Biochemist: One acidic side chain stands out on this target: a glutamate on a helix, with residues from the binder's second CDR loop gathered around it. The target is a putative transcriptional regulator from Eubacteriales, possibly only one domain of it, and the binder is a nanobody. Numbering runs sequentially along each chain, not by an antibody scheme.

Target sequence: MKINNERLLLTMAKKNIYSFSQLSRESGVSKQTLSYIKNGKTCSIKTLNSISKALGVDVTEIIETD

Starting binder, our first parent sequence: QVQLVETGGGLVQPGGSLRLSCTASGFTSSFDYMTWYRQAPGKQRELVAVIRISSGRSNYTDSVRGRFTISRDNTKNMVYLQMNSLKPEDTAVYYCNVVDNDSWGQGTQVTVSS

Modelled complex:
């Protein structure tokens, strides 16, 4: 699964989350995993669900679409 | 630490335009995302635009889409926010930042008023 990082950052900001370090704390996803996501790597479904749950949004709001 | 300087704010009538500039210094090459936020008195800070420096790919909050354009000049280490069709609701202090930076600049005031 690939995350659209521009949409992710907008969604994070709506929840007053302004950094990937803060997202790591809120989601339980490791900083290393978020570093991969920031650099455009794919992630597992579990990671995607953890991020979307922490942000209170559906995964479709943050995944990459063609 | 990254130091950020925002310029280009001012007083403008509804329907007018402004171009904000963001100069970043002292940042590491690991930053690939730059952002513009705004904050009006008594309101939460709002992300309005984001750009990926390496590709120029950008996105906007819905309230500014089609009116604001974020852009970059990699040769000058600058990011811009072109604001067109300004509305009184756009009145705020505007801040730029790099993702994961804890420090904020002083911002630049944009006031849209008749």
């Amino acid at each position: 699964m690939k995350i659209n990082n521009e949409r992710l950052l907008l969604t994070m900001a709506k929840k007053n989350i302004y950094s990937f370090s803060q997202l790591s704390r809120e989601s339980g996803v490791s900083k290393q995993t978020l570093s991969y996501i920031k650099n455009g790597k794919t992630c597992s479904i579990k990671t995607l669900n953890s991020i979307s749950k922490a942000l209170g949004v559906d995964v479709t709001e943050i995944i990459e679409t063609d | 630490q990254v130091q950020l300087v925002e310029t280009g704010g001012g007083l403008v009538q509804p329907g007018g335009s402004l171009r904000l500039s963001c100069t970043a210094s002292g940042f590491t090459s690991s930053f690939d995302y730059m952002t513009w936020y705004r904050q009006a008195p008594g309101k939460q800070r709002e992300l309005v635009a984001v750009i990926r420096i390496s590709s120029g790919r950008s996105n906007y909050t819905d309230s500014v889409r089609g009116r604001f354009t974020i852009s970059r000049d990699n040769t000058k280490n600058m990011v811009y926010l072109q604001m067109n069709s300004l509305k009184p609701e756009d009145t705020a202090v505007y801040y730029c930042n790099v993702v994961d930076n804890d420090s904020w600049g002083q911002g630049t005031q944009v006031t849209v008023s008749s």

Structural biologist: That glutamate is target E6. In the starting model, binder V50, R57 and N59 pack on it, and R57 also forms salt bridges with E6 and E64. Y33 in CDR1 reaches N5, L9 and K38, while V99 and D100 in CDR3 cover the F20 side. Bear in mind that the structures and the binding effects we discuss are a prediction model's reasonable guesses; none of it has been measured.

Biochemist: Take the candidate Y33M+N59D+D100T. Y33 hydrogen-bonds to target N5 and packs on N5, L9 and K38. N59, in CDR2, packs on E6 and L10. D100 packs on S19 and F20, hydrogen-bonds to the F20 backbone and pairs with K38. What's the predicted binding outcome?

Structural biologist: A large reduction, so the parent sequence stays. The model finds no reliable placement for this candidate, and new contacts can't be read. One likely factor is that T100 has no negative charge to offer K38, though the changes aren't separated.

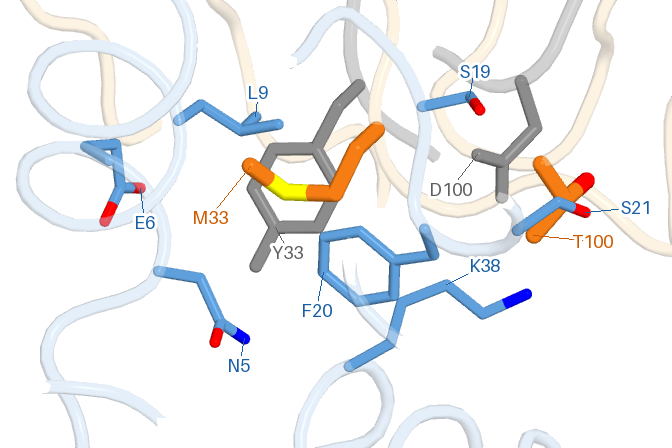
Close-up of Y33M and D100T, old side chains gray and new ones orange, with target residues including N5, L9, F20 and K38 in blue. These views use one predicted model apiece and draw its polar contacts as dashes; the text counts only contacts that most of the models share.

Biochemist: For my report I need a short answer: what is the expected effect of V50I+S58D+N59H+D100A on binding? In the parent sequence, V50 packs on target E6, S58 only grazes it, N59 packs on E6 and L10, and D100 has the F20 and K38 contacts you described.

Structural biologist: Expected to diminish binding, by a wide margin; the parent sequence is kept. Again the modelled pose is too uncertain to yield contacts. S58D brings an acid close to acidic E6, and D100A removes the charge facing K38, so unfavorable electrostatics may contribute.

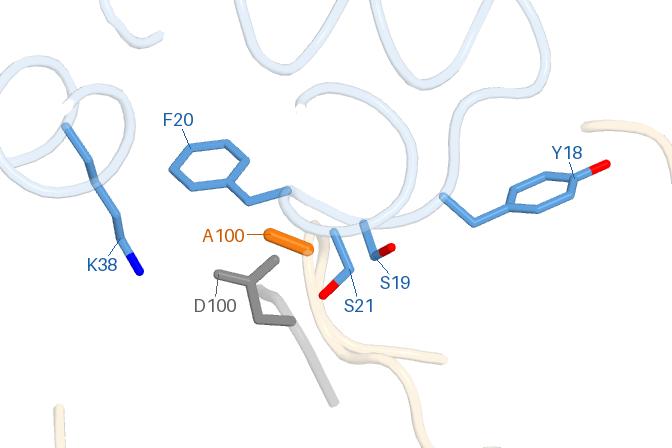
Close-up of D100A with target residues Y18, S19, F20, S21 and K38.

Biochemist: True or false: R57M+N59T would boost the binder's affinity for the target. R57 packs on target E6 and bridges to both E6 and E64; N59 packs on E6 and L10.

Structural biologist: False; predicted affinity goes down sharply, and the parent sequence remains. No dependable arrangement emerges at the interface. Methionine can't replace arginine's positive charge between two acids, which probably hurts, but N59T may share the blame.

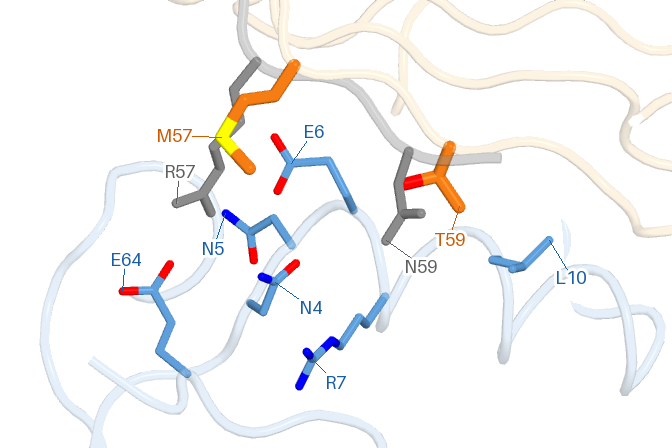
Close-up of R57M and N59T with target residues including E6, L10 and E64.

Biochemist: What's the predicted binding outcome of R57Y+S58K? R57 has the same packing and salt bridges, and S58 still just brushes target E6.

Structural biologist: A reduction, plain rather than drastic, so we keep the parent sequence. Here there is a pose to read, though it has shifted. Y57 still packs on E6 but has no salt bridge, and K58 finds no lasting partner. Binder R52 now pairs with E6, Y37 packs on A13 and V50 reaches L9. Against that, Y33 loses its hydrogen bond to N5, and L47 loses its packing on L9 and L10. An aromatic ring can cover E6, but it can't neutralize it, which may explain part of the drop.

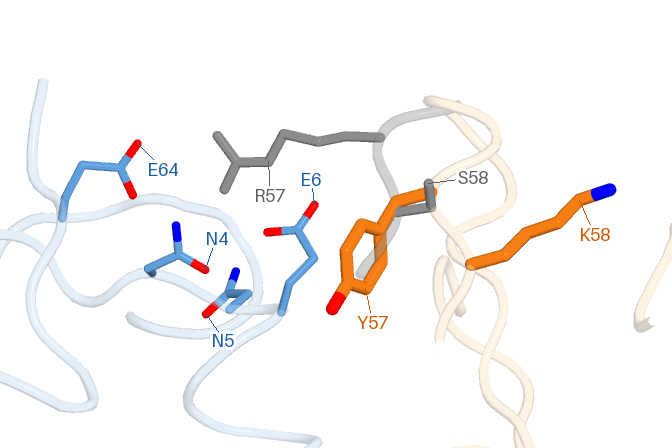
Close-up of R57Y and S58K with target residues N4, N5, E6 and E64.

Biochemist: Briefly, for the report: what is the expected effect of Y33V+R52W+R57K+S58F? Y33 bonds to target N5 and packs on N5, L9 and K38. R52 skims E6 and N39, R57 packs on E6 and pairs with E6 and E64, and S58 lies at the edge of E6.

Structural biologist: Expected to diminish binding greatly; the parent sequence is unchanged. The model can't place this candidate with confidence. R57K preserves the positive charge, so losing charge there isn't the explanation. Y33V gives up both the ring and the hydroxyl, a plausible contributor among several.

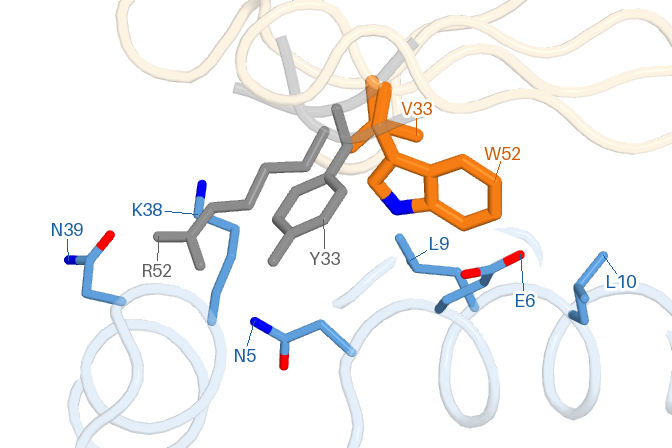
Close-up of Y33V and R52W with target residues including N5, E6, L9 and K38.

Biochemist: True or false: F31D+D32T+D102E would raise affinity. F31 and D32 are in CDR1 and D102 is in CDR3; none has a steady contact with the target.

Structural biologist: True; predicted affinity goes up, a plain gain, and this candidate becomes the parent sequence. D31 and E102 still have no steady partner, and T32 merely skims target K38. Y33 gains packing on E6 and loses it on K38. Those contacts don't really account for the gain. Perhaps a polar D31 is more comfortable than a greasy F31 with nothing to pack against.

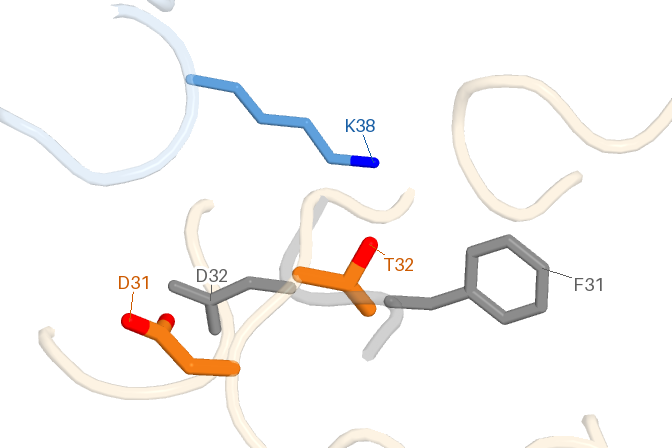
Close-up of F31D and D32T with target residue K38.

Biochemist: On that new parent sequence, what's the predicted binding outcome of Y33I+V50I+N59K+D100I? Y33 bonds to target N5 and packs on N5, E6 and L9. V50 and N59 both pack on E6 and L10. D100 packs on S19 and F20, hydrogen-bonds to the F20 backbone and pairs with K38.

Structural biologist: A steep reduction, so the parent sequence holds. There is no trustworthy pose to inspect. N59K puts a positive charge near E6, which sounds helpful, yet the candidate as a whole fails to benefit. Isoleucine at 100 can't pair with K38, and that may be one cost.

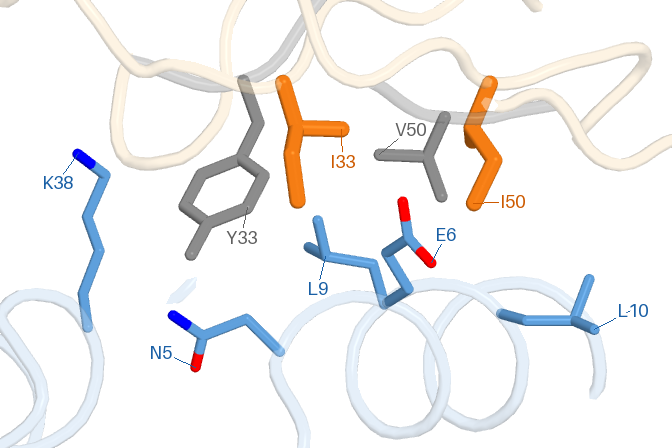
Close-up of Y33I and V50I with target residues N5, E6, L9, L10 and K38.

Biochemist: In short, what is the expected effect of M34L+V99A? M34, in CDR1, has no steady target contact, while V99 packs on target L9 and F20.

Structural biologist: Expected to enhance binding, again by a plain margin, so this is now the parent sequence. A99 packs on F20 but no longer on L9. Y33 regains K38, Q44 packs on N16 and R45 packs on Y18. Meanwhile L47 leaves A13, and D100 loses its contacts with F20. The smaller alanine may let CDR3 settle differently, but M34L came with it, so the credit is undivided.

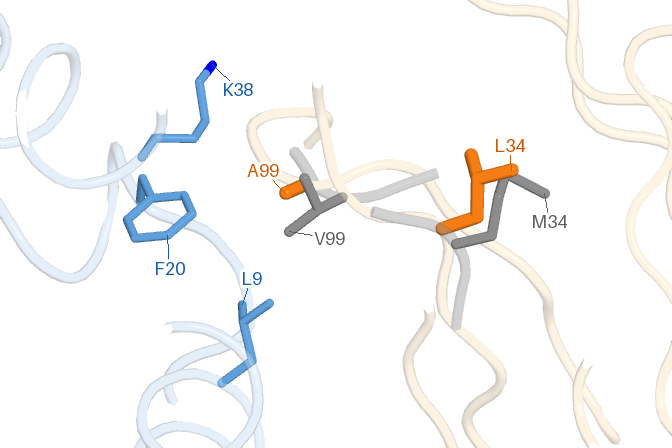
Close-up of V99A and M34L with target residues L9, F20 and K38.

Biochemist: True or false: D31F+Y33F+E102H would boost affinity. D31 just grazes target N39. Y33 bonds to N5 and packs on N5, E6, L9 and K38. E102 now packs on S19 and S21 and forms a salt bridge with R25.

Structural biologist: False; predicted affinity falls a long way, and the parent sequence stands. F31 touches nothing steadily. F33 still packs on N5, E6 and L9 but loses K38 and the hydrogen bond, as expected without a hydroxyl. H102 hydrogen-bonds to S19 in place of the R25 salt bridge. L47 gains A13 and R52 pairs with E6, while Q44 loses N16 and N59 loses E6.

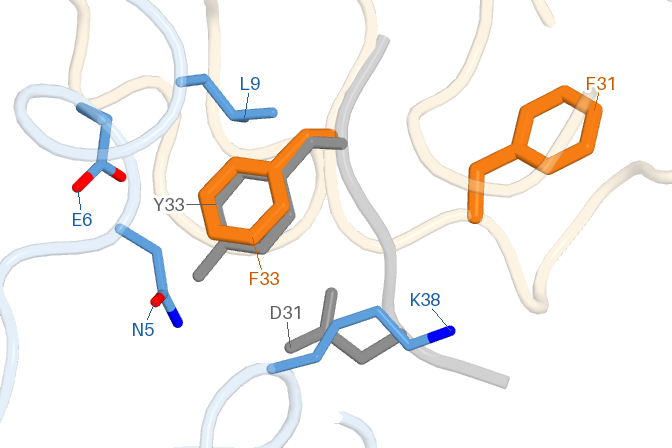
Close-up of Y33F and D31F with target residues N5, E6, L9 and K38.

Biochemist: What's the predicted binding outcome of V50D+R52F+N101L? V50 packs on target E6. R52 lightly touches E6, K38, N39 and G40, and N101, in CDR3, does the same with Y18 and S19.

Structural biologist: A large reduction; the parent sequence carries on. The modelled interface is too unsure to describe. V50D swaps a hydrophobic contact for an acid beside E6, so repulsion is a reasonable suspicion, though not an isolated one.

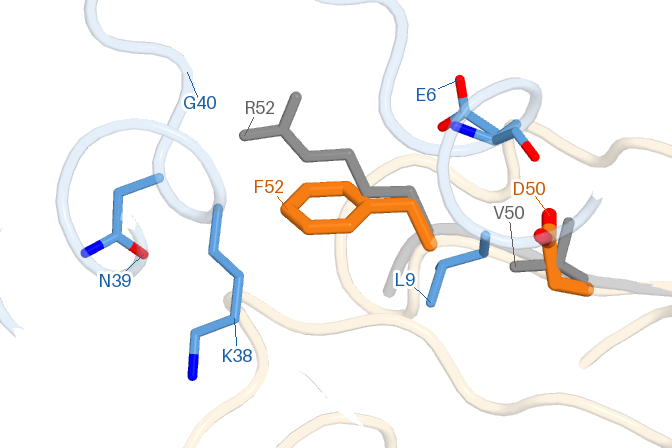
Close-up of V50D and R52F, with the variant laid onto the earlier design's pose, near target residues E6, L9, K38, N39 and G40.

Biochemist: And the expected effect of R57L+N59I+D100N, for the report? R57 packs on target E6 and pairs with E6 and E64, N59 packs on E6 and L10, and D100 keeps a salt bridge with K38.

Structural biologist: Expected to diminish binding severely, leaving the parent sequence in place. No firm pose comes out. Asparagine is close to aspartate in size but uncharged, and leucine is uncharged too, so lost salt bridges on both sides of the site are a likely part of it.

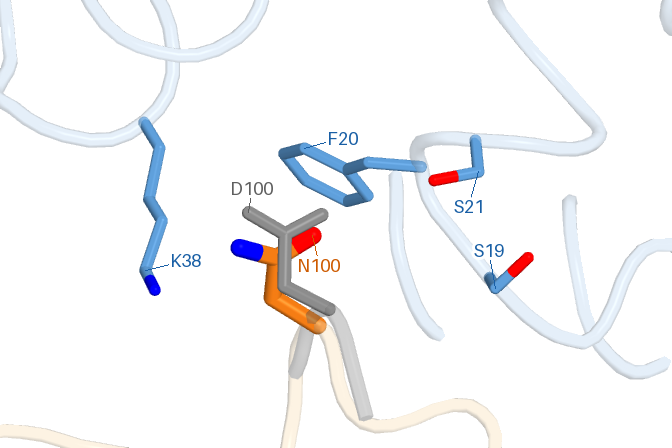
Close-up of D100N with target residues S19, F20, S21 and K38.

Biochemist: True or false: Y33F+D100G would improve affinity. Y33 bonds to target N5 and packs on N5, E6, L9 and K38; D100 pairs with K38.

Structural biologist: False; predicted affinity drops heavily, and the parent sequence is retained. The model doesn't commit to a binding arrangement. Y33F removes only a hydroxyl, while D100G removes an entire charged side chain. Either loss could matter, and this candidate can't rank them.

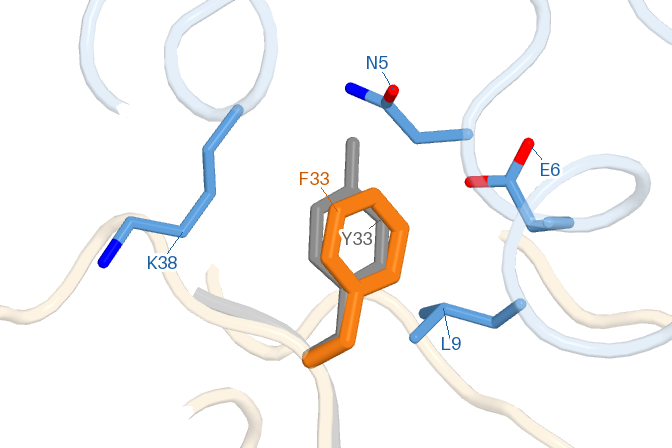
Close-up of Y33F, with the variant laid onto the earlier design's pose, near target residues N5, E6, L9 and K38.

Biochemist: What's the predicted binding outcome of Y33W+R57F? Y33 has those same contacts, and R57 packs on target E6 with salt bridges to E6 and E64.

Structural biologist: A marked reduction, so the parent sequence persists. Once more, the placement is too doubtful for reading contacts. Both replacements are aromatic, but W33 is bulkier and lacks tyrosine's hydroxyl, and F57 has no charge for the acids. Aromaticity alone is probably not enough.

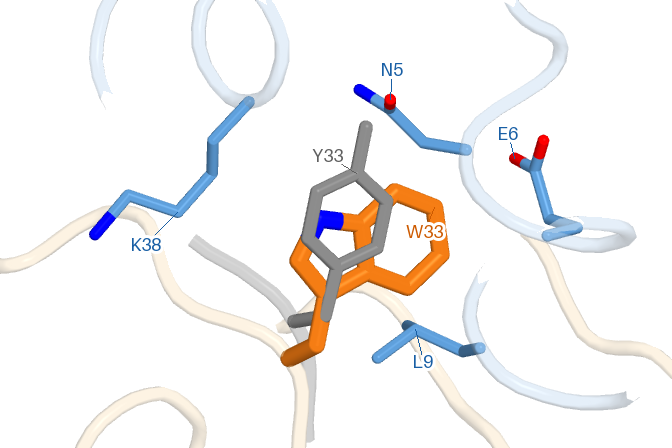
Close-up of Y33W with target residues N5, E6, L9 and K38.

Biochemist: Next, T28S+S29A+S54R+S55G. T28 and S29 are in CDR1, S54 and S55 in CDR2, and none holds a steady contact with the target. What is the expected effect on binding?

Structural biologist: Expected to enhance binding, a plain improvement, and this candidate becomes the parent sequence. None of the new residues makes a steady target contact either, so the interface doesn't explain the gain, and nothing here shows which change matters.

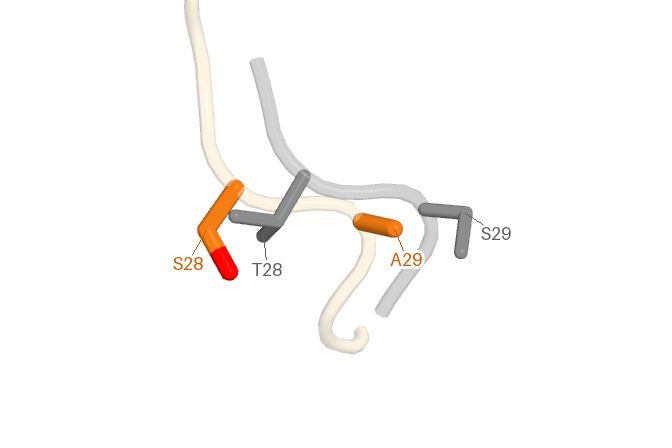
Close-up of T28S and S29A, with no target residue close enough to be drawn.

Biochemist: True or false: D31F+A99V+E102K would boost affinity from there. D31 grazes target K38 and N39. A99 packs on L9 and F20 and shares a backbone-to-backbone hydrogen bond with F20. E102 packs on S21 and pairs with R25.

Structural biologist: False; predicted affinity goes down substantially, and the parent sequence stays. V99 still packs on L9 and F20 but loses the backbone bond. F31 and K102 have no steady contacts. T32 gains K38, L47 gains A13 and D100 bonds to the F20 backbone, but Y37 loses its bond to the Y18 backbone and W104 its packing on Y18. E102K sets positive against positive at R25, a probable penalty.

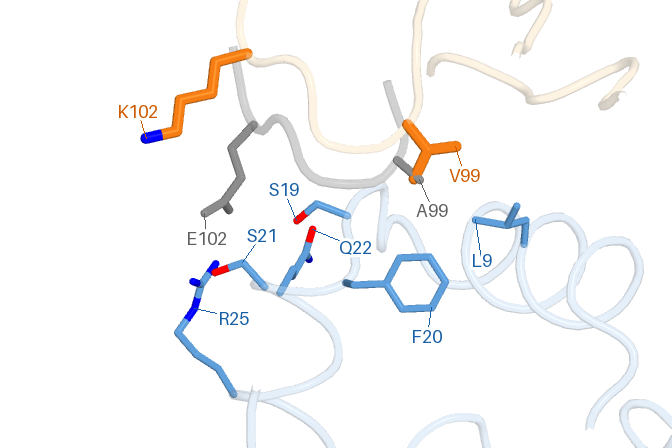
Close-up of A99V and E102K with target residues including L9, F20, S21 and R25.

Biochemist: What's the predicted binding outcome of D31S+Y33L+N59F? D31 skims target K38 and N39, Y33 bonds to N5 and packs on N5, E6, L9 and K38, and N59 packs on E6 and L10.

Structural biologist: A large reduction; the parent sequence is kept. S31 has no steady contact. L33 packs on L9 and F20 but gives up N5, E6 and K38, and F59 holds E6 but not L10. V50 gains L9, R57 loses its packing on E6, and Y37 loses its bond to the Y18 backbone. Leucine offers grease where tyrosine also offered polarity, which may be why the exchange is poor.

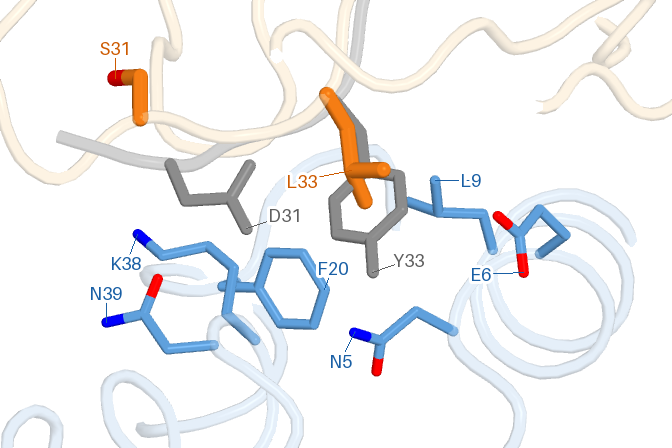
Close-up of Y33L and D31S with target residues including N5, E6, L9 and K38.

Biochemist: A short answer for D31E+R52H+S58Y, please: what is its expected effect? D31 brushes target K38 and N39, R52 brushes E6, N39 and G40, and S58 brushes E6.

Structural biologist: Expected to have no meaningful effect, so the parent sequence is not replaced. E31 and H52 lack steady contacts, and Y58 still only grazes E6. T32 packs on K38, while Y33 trades its N5 bond for one to E6 and loses K38. Y37 also loses its bond to the Y18 backbone. The replaced residues were peripheral, which may be why the net change is small.

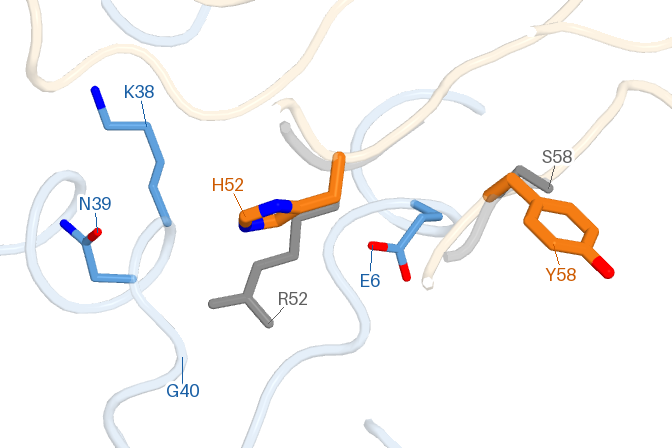
Close-up of R52H and S58Y with target residues E6, K38, N39 and G40.

Biochemist: Which sequence is the overall best, then?

Structural biologist: The parent sequence created by T28S+S29A+S54R+S55G, which also carries F31D+D32T+D102E and M34L+V99A. It is predicted to bind far better than the starting design, with a confidently modelled interface.

Final binder: QVQLVETGGGLVQPGGSLRLSCTASGFSASDTYLTWYRQAPGKQRELVAVIRIRGGRSNYTDSVRGRFTISRDNTKNMVYLQMNSLKPEDTAVYYCNVADNESWGQGTQVTVSS

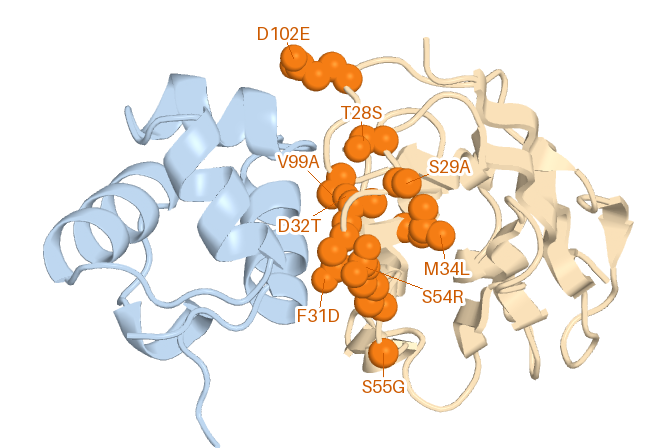
The whole final complex, target pale blue and binder pale orange, with side chains that differ from the start shown as orange spheres.

Biochemist: So what does this target want from a binder?

Structural biologist: The predictions favor a tyrosine at binder position 33, combining a ring for target N5, E6, L9 and K38 with a hydroxyl for N5. Every replacement tried there, aliphatic or aromatic, came with a large predicted loss, though always alongside other changes.

They also favor matched charges: R57 between E6 and E64, D100 against K38, and E102 against R25. Uncharged substitutes at 57 and 100 all appear in losing candidates, as do histidine and lysine at 102. R57K lost as well, in a crowded combination, so charge alone may not suffice at 57.

Around E6, V50 and N59 look best left alone; none of their replacements appears in a winning candidate. Acids near E6 are a particular risk. At 99, small alanine is favored over valine, since the exchange went with a gain one way and a loss the other, but never by itself.

In the framework, Y37, Q44, R45, L47 and W104 line the surface from L9 to Y18. They were never varied, so their value is inferred from contacts only. Position 31 seems better polar than phenylalanine, and the edge positions 52 and 58 accepted histidine and tyrosine together without a predicted cost. The gains from residues that never touch the target remain unexplained, and whether any of these designs truly binds is still unknown.